# A nanobody against an actinomycete signal peptidase I

An aspartate, lying in a loop between a proline and a second aspartate, marks this site on signal peptidase I from Actinomycetes. Around it, the site is rich in leucine and proline.

Target: MAWWIRVTVRGHSMSPTLHDGQRLVARRLRRHPRRGDVIVFRVPDDELPHRIKRVAAVAGDPLPDWLAPALPGLSHVPPGHVAVVGDNPRSQDSRQLGLVDCRDVLGRVPGT

Starting nanobody (VHH): QVQLAESGGGLVQPGGSLRLSCSASGGTVRLHSMGWYRQAPGKQRELVASIYNFVGGLTNYADSVKGRFTISRDNVEKRVYLEMNNLKPEDTAVYYCNAKTFGTQYWGQGTQVTVSS

Predicted starting complex, target first:
């Protein structure tokens, strides 16, 4: 069982926290993601093997205002999910629809 | 990549009923939701109904279709249905299947629904 995964940051959605091309090691989570965690997660059939975002809300939290319009009729983060956002306020990817199934979380970036 | 295929559109008289079906194939991504949008000539595409792939299958409807349309999902397959009852001329549009996941959404090619005497 691998406790760590090696990842390379692609793009600018986590700037200035993480930089395009930055190589890092993520630790596998042994707990549910918490608000403020920077997580590495799988998006199957995506051109990238993984994505990296910050947890903005956890299951049971109200949906963030920027996410609520994309998910009509949903008021709270559903069980087994987290809402994520990029740290870069200027990246269009930072504010995209961002519910992540916790089963797709590969790990957490330490010290962020 | 997820591909969406619609069926069940057609011509119906006011007060009639139709049942639309949409199937999702390809890809391995878990979908957040599936649903239906419609676009009448000269108008913007609008949400008709959606159903989430979360516990309970939360549904959402446009005000103009509440009580007349019902969305449902086949729990075993990536398939969604729209039961449309008491159809009105104002429901005439191309109906598009939609599926949403993290950071993206998928669209079908559309099926025409025409409500006319």

All structures and outcomes here were inferred from computational predictions of the interface, not measured. Numbering is sequential along each chain, without an antibody scheme. Target residues are labelled as such, and all others belong to the binder. Each trial edited the incumbent, the best design up to that point.

## The CDRs across the site

Trial 1 made T28V+V29N+R30K+Y52F. T28 had hydrogen-bonded to target D45, V29 lay against target P44, R30 formed salt bridges with target D101 and D104, and Y52 hydrogen-bonded to the backbone of target L71 and P72. The set was predicted to be severely damaging. No reliable pose emerged, perhaps because the hydroxyls of T28 and Y52 were removed together.

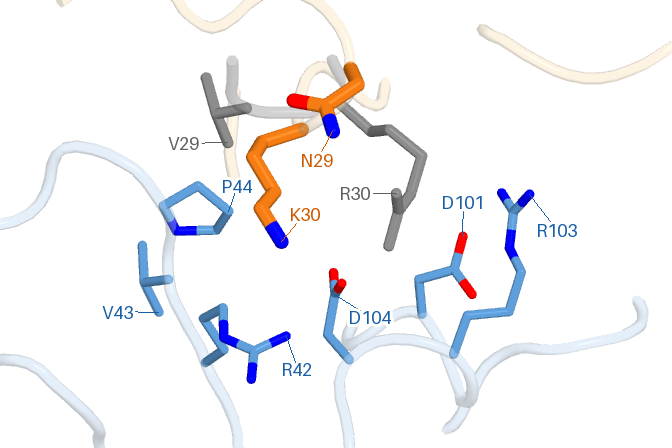
R30K and V29N overlaid on the earlier pose near target P44, D101 and D104, with old side chains gray, new ones orange and target residues blue. Each close-up shows one of several predicted models, with close polar atoms joined by dashes; the text counts only contacts that most of the models share.

Trial 2, R30Q+Y52F+F102V+G103Y, again altered the salt-bridging R30 and hydrogen-bonding Y52. In CDR3, F102 had nestled among target F41, V43, V84 and L97, while G103 paired its backbone with target L97. The variant came out far behind in the prediction and could not be placed with confidence. Lost polar bonds or a disturbed CDR3 could each be responsible.

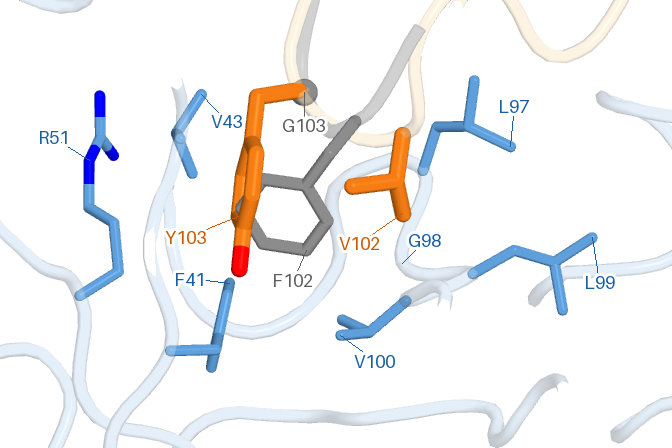
F102V and G103Y overlaid on the earlier pose near target F41, V43 and L97.

Trial 3 tested V55G, at a CDR2 residue with no stable target contact. It was predicted to be tolerated, with essentially no change, and the incumbent stayed. Glycine made no contact either, suggesting that the side chain contributed little.

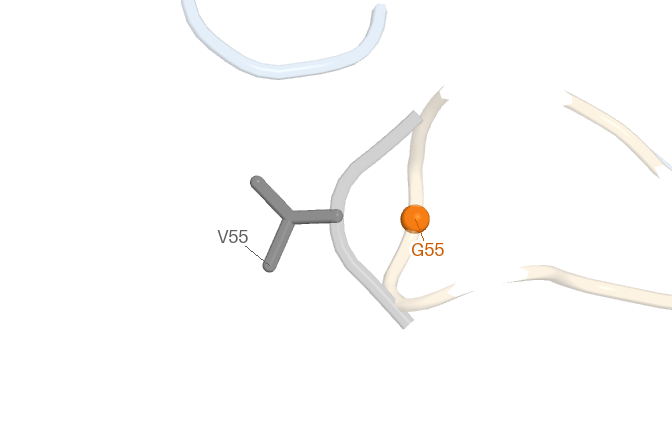
V55G, with the old binder overlaid on the new pose and no target residue close enough to draw.

Trial 4, M34E, changed a CDR1 residue that also lacked steady target contact. It came out ahead in the prediction and became the incumbent. E34 stayed off the target, but F102 gained contact with target L99. Meanwhile, the backbone bond from T28 to target D45, the Y52 bond to target L71 and the L47 contact with target P72 disappeared. These contacts do not explain the gain.

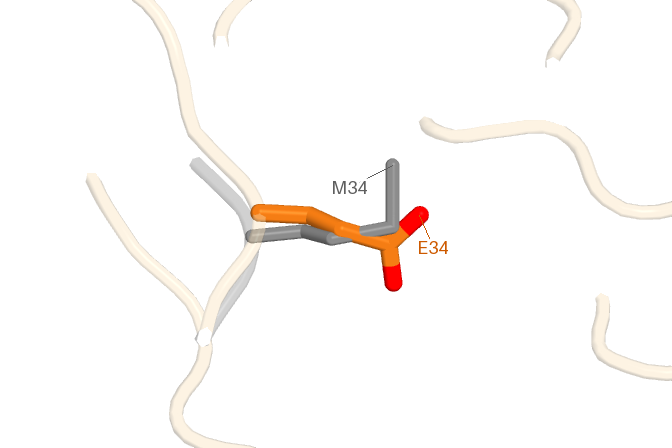
M34E, with no target residue close enough to draw.

## CDR2 and its neighbouring loops

In trial 5, Y52F+F54L+L58I, the old Y52 had bonded to the backbone of target P72, F54 lay across target L74, P78, H81 and L99, and L58 touched target L74. The prediction put the variant far behind, without a dependable pose. Losing a hydroxyl and a broad ring plausibly weakened the fit to this largely nonpolar patch.

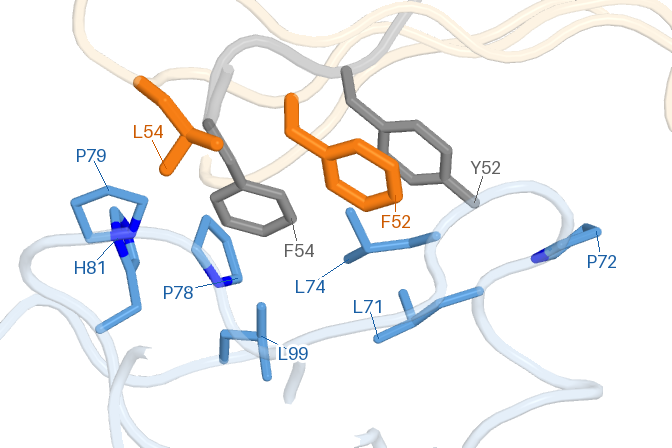
F54L and Y52F near target L71, P72, L74, P78 and H81.

Trial 6 combined V29T+H32L+Y52V. V29 had rested on target D45, H32 bonded to the backbone of target L99, and Y52 covered target L71, P72 and L74. Heavy damage was predicted. T29 only grazed target D45, V52 only grazed target L74, and L32 met target L97 and L99 without a hydrogen bond. New contacts elsewhere, including K100 with target A70, apparently could not replace the lost backbone bonds.

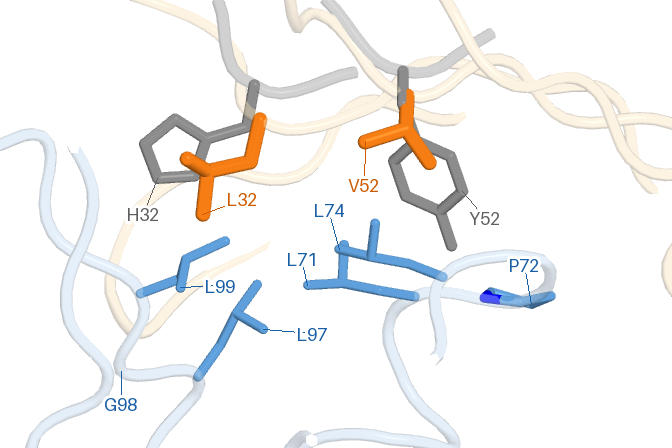
H32L and Y52V near target L71, P72, L74, L97 and L99.

Trial 7 made T101S in CDR3, where threonine had only brushed target L97. The edit was predicted to be strongly damaging, and no credible pose remained. So faint a contact does not explain this, though the branched side chain may have helped shape the loop.

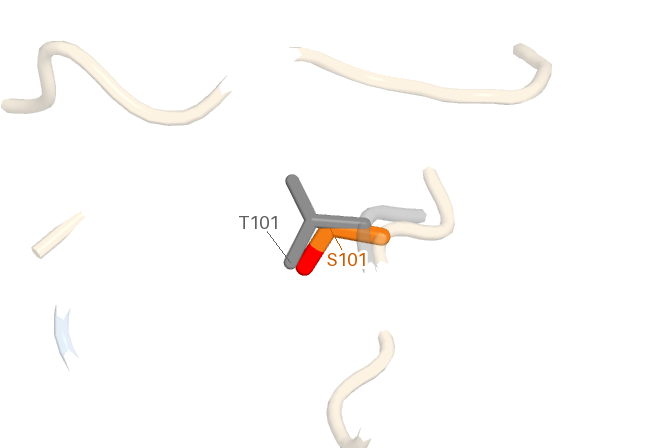
T101S, with no target residue close enough to draw.

## CDR1, CDR3 and the target's 95–99 segment

Trial 8 was R30H+H32W+L58I. R30 had bridged to target D101 and D104 while sitting near the like charges of target R42 and R103. H32 contacted target G98 and L99, and L58 touched target L74. The combination was predicted to be advantageous and became the incumbent.

The pose shifted. H30 lay against target P44 and made a backbone hydrogen bond with target D45, while I58 kept only faint contacts. W32 spread over target L71, Q96, L97 and G98 and bonded to the backbone of target Q96. Tryptophan's large ring and NH donor suit leucines beside an available carbonyl, and removing arginine may have eased repulsion, but no edit was isolated.

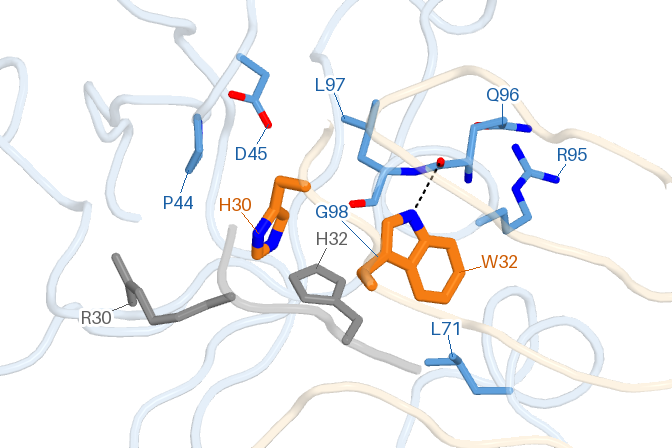
H32W and R30H near target P44, D45, L71, Q96 and L97.

Trial 9, H30R+W32Y+F102P, replaced H30 at target P44 and D45, W32 at target L71 and Q96–G98, and F102 at target F41, V43, R51 and L97. It fell far behind in the prediction. R30 regained both its salt bridges and its like-charged neighbours, Y32 reached only target G98, and P102 kept target V43 and L97. The salt bridges seemingly did not offset the lost coverage.

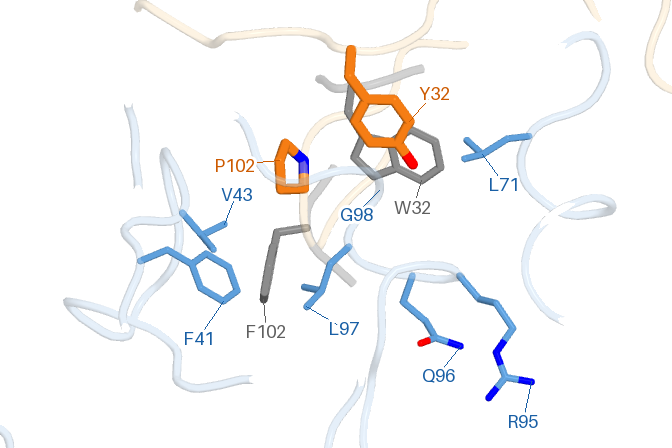
W32Y and F102P near target F41, V43, L71, L97 and G98.

Trial 10 made W32D alone, removing the ring that had spanned target L71 and L97 and bonded to target Q96. This was predicted to be very damaging, leaving the pose uncertain. A short carboxylate probably could neither cover the leucines nor donate a hydrogen bond.

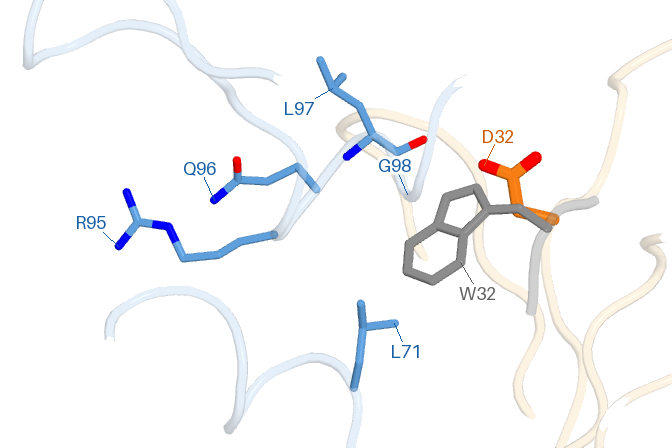
W32D overlaid on the earlier pose near target L71, Q96, L97 and G98.

Trial 11 introduced L31F+V55G+F102A+G103L. L31 had no steady contact, V55 touched target P78 and P79, F102 sat among target F41, V43, R51 and L97, and G103 hydrogen-bonded to target Q92 and Q96. The variant came out ahead in the prediction and took over as incumbent.

F31 remained off the target, G55 skimmed target P78, and A102 kept only target L97. L103 lay against target D45 and D46, and target D45 also gained a contact from V29 and a further hydrogen bond from H30. A smaller residue at 102 may have let the binder settle around the aspartate loop, though the edits share the credit.

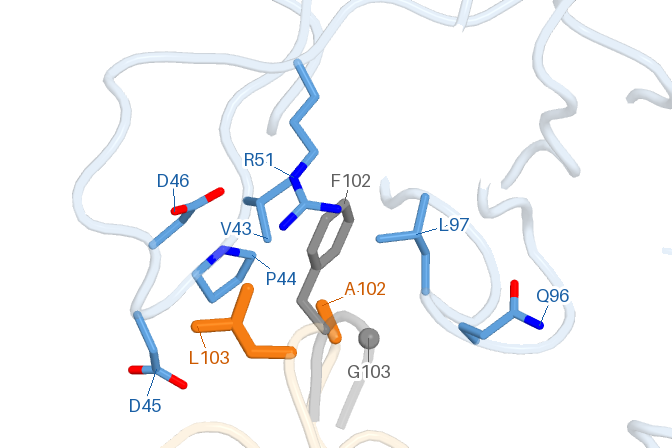
F102A and G103L near target V43, D45, D46, R51 and L97.

## The aspartate loop and the patch around target L74

Trial 12 made F54G+G55A+A102L+L103Y. F54 had covered target L74, P78, H81 and L99, G55 skimmed target P78, A102 met target L97, and L103 met target D45 and D46. The prediction placed it far behind, with no trustworthy pose. Stripping the CDR2 ring while enlarging CDR3 may have spoiled both sides.

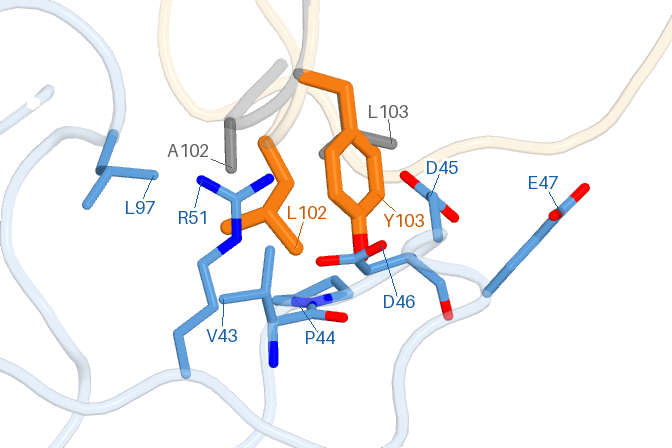
A102L and L103Y overlaid on the earlier pose near target D45, D46 and L97.

Trial 13, F54N+T101N+L103I, changed F54 on the target L74 patch, T101 at the fringe of target D45 and Q96, and L103 on the aspartates. It was predicted to be badly damaging. The pose moved, N54 and I103 lost steady contact, and N101 only brushed target Q96. V29 and H30 also lost their hold on target D45, suggesting that these contacts depend on one another.

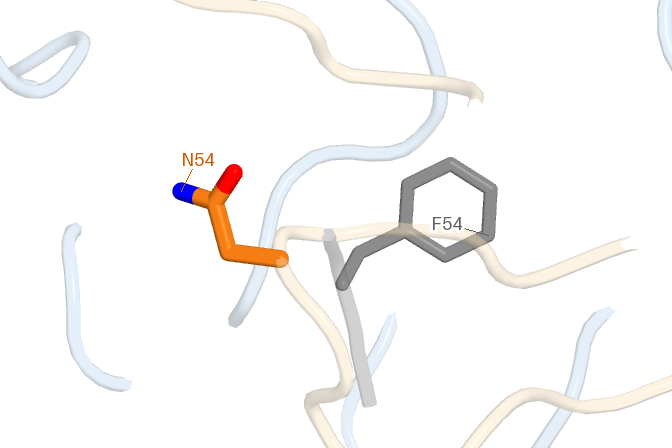
F54N, with the old binder overlaid on the new pose and no target residue close enough to draw.

In trial 14, H30Y+Y52L+F54M+A102S, the old H30 and Y52 had bonded to target D45 and P72 respectively, F54 covered the target L74 patch, and A102 touched target L97. This set came out far behind in the prediction and had no well-defined pose. Aliphatic chains may be poor substitutes for the CDR2 rings.

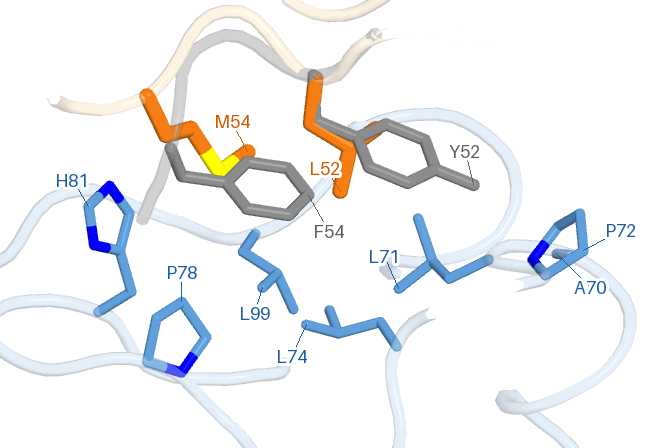
F54M and Y52L overlaid on the earlier pose near target L71, P72, L74 and H81.

Trial 15 was H30Y+F54L+I58P+L103V. H30 and L103 had flanked target D45, F54 covered the target L74 patch, and I58 grazed target G73 and L74. Severe damage was predicted, and the binder's placement was uncertain. Besides any lost contacts, proline could have distorted CDR2.

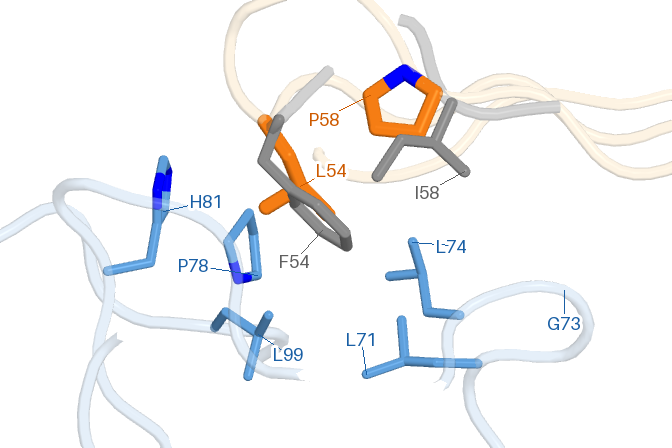
F54L and I58P near target G73, L74, P78 and H81.

Trial 16 tested L103A, trimming the side chain that lay against target D45 and D46. It came out behind in the prediction, by a clear but smaller margin. A103 only brushed target Q92, and V29 lost target D45, although W32 gained contact with target Q96. Leucine's reach probably helped seat the aspartate loop.

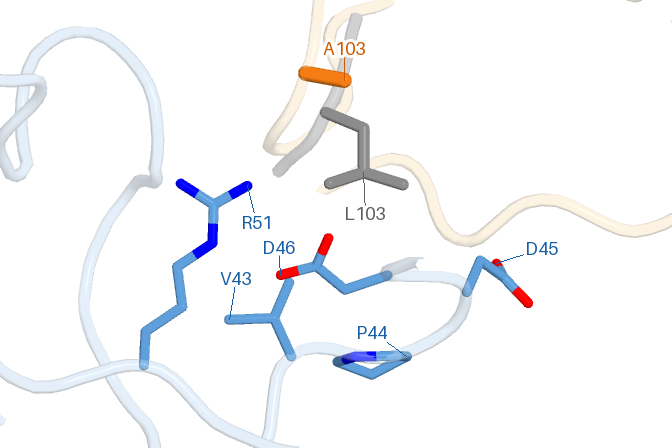
L103A near target P44, D45 and D46.

Trial 17 combined V29W+Y52F+F54N+A102I. V29 had touched target D45, Y52 bonded to target P72, F54 covered the target L74 patch, and A102 met target L97. The variant was predicted to be deeply damaging and yielded no convincing pose. Added bulk at 29 and 102 or the CDR2 losses could account for it.

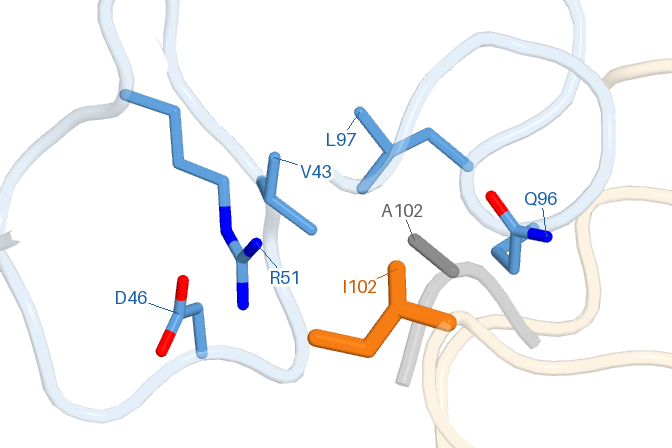
A102I near target V43, D46, R51 and L97.

Trial 18 made W32G+F54E+I58F+L103M. W32 had spanned target L71 and L97, F54 covered the target L74 patch, I58 skimmed its edge, and L103 met the aspartates. It finished far behind in the prediction, with its pose unresolved. Removing both rings and putting a charge beside leucines were likely costs.

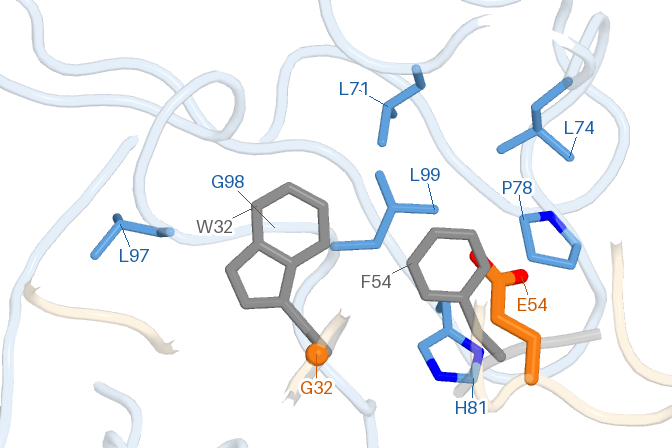
F54E and W32G overlaid on the earlier pose near target L71, L74, H81 and L97.

Trial 19 tested I58Y, where isoleucine had lightly touched target G73 and L74. It was predicted to be tolerated, with no appreciable change, so the incumbent stayed. Y58 made fuller contact with target L74 and P78, suggesting that this edge had room for a ring but little to gain from one.

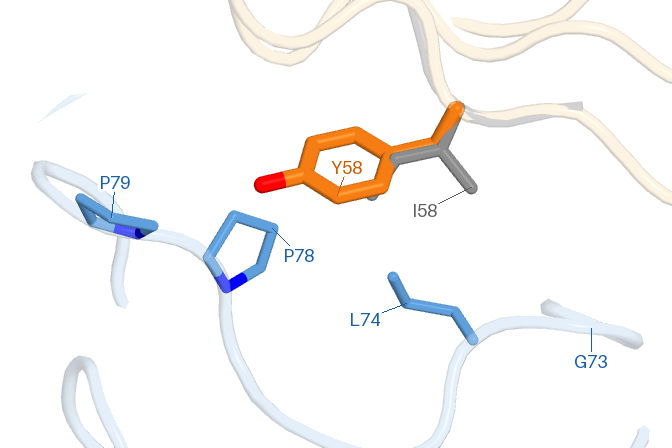
I58Y near target G73, L74, P78 and P79.

## The whole interface

The best design came from trial 11 and carried R30H+L31F+H32W+M34E+V55G+L58I+F102A+G103L. It came out far ahead of the start, with a confidently predicted interface.

Final sequence: QVQLAESGGGLVQPGGSLRLSCSASGGTVHFWSEGWYRQAPGKQRELVASIYNFGGGITNYADSVKGRFTISRDNVEKRVYLEMNNLKPEDTAVYYCNAKTALTQYWGQGTQVTVSS

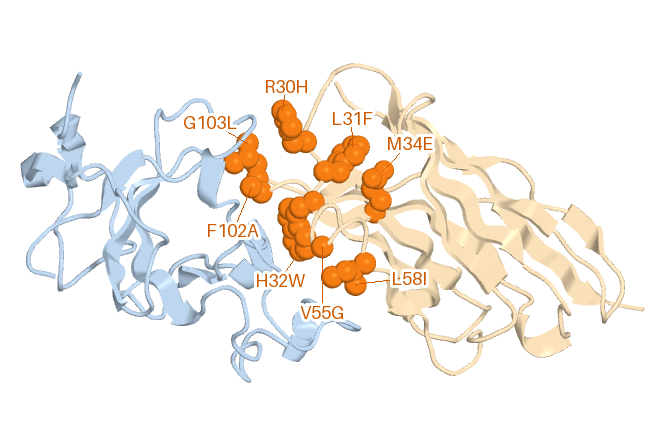
The final complex, with the target pale blue, the binder pale orange and side chains that differ from the start as orange spheres.

The predictions favor a large ring with a hydrogen-bond donor at binder position 32, covering target L71 and L97 and bonding to the backbone of target Q96. At target D45 and D46, they favor histidine at 30 for hydrogen bonding, with V29 and a leucine at 103 providing nonpolar contact. Alanine suffices at 102 in that arrangement.

In CDR2, they favor Y52 bonding to the backbone of target P72 and F54 covering target L74, P78, H81 and L99, with framework L47 and N60 alongside target P72. Every variant replacing Y52 or F54 fell far behind, though always with other edits present. Positions 55 and 58 appear more permissive.

The predictions argue against aspartate at 32, alanine at 103 and serine at 101, and suggest caution about arginine at 30 despite its salt bridges. They also favor E34, but its benefit is unexplained, and since this position usually faces the nanobody core, a charge there warrants a folding check.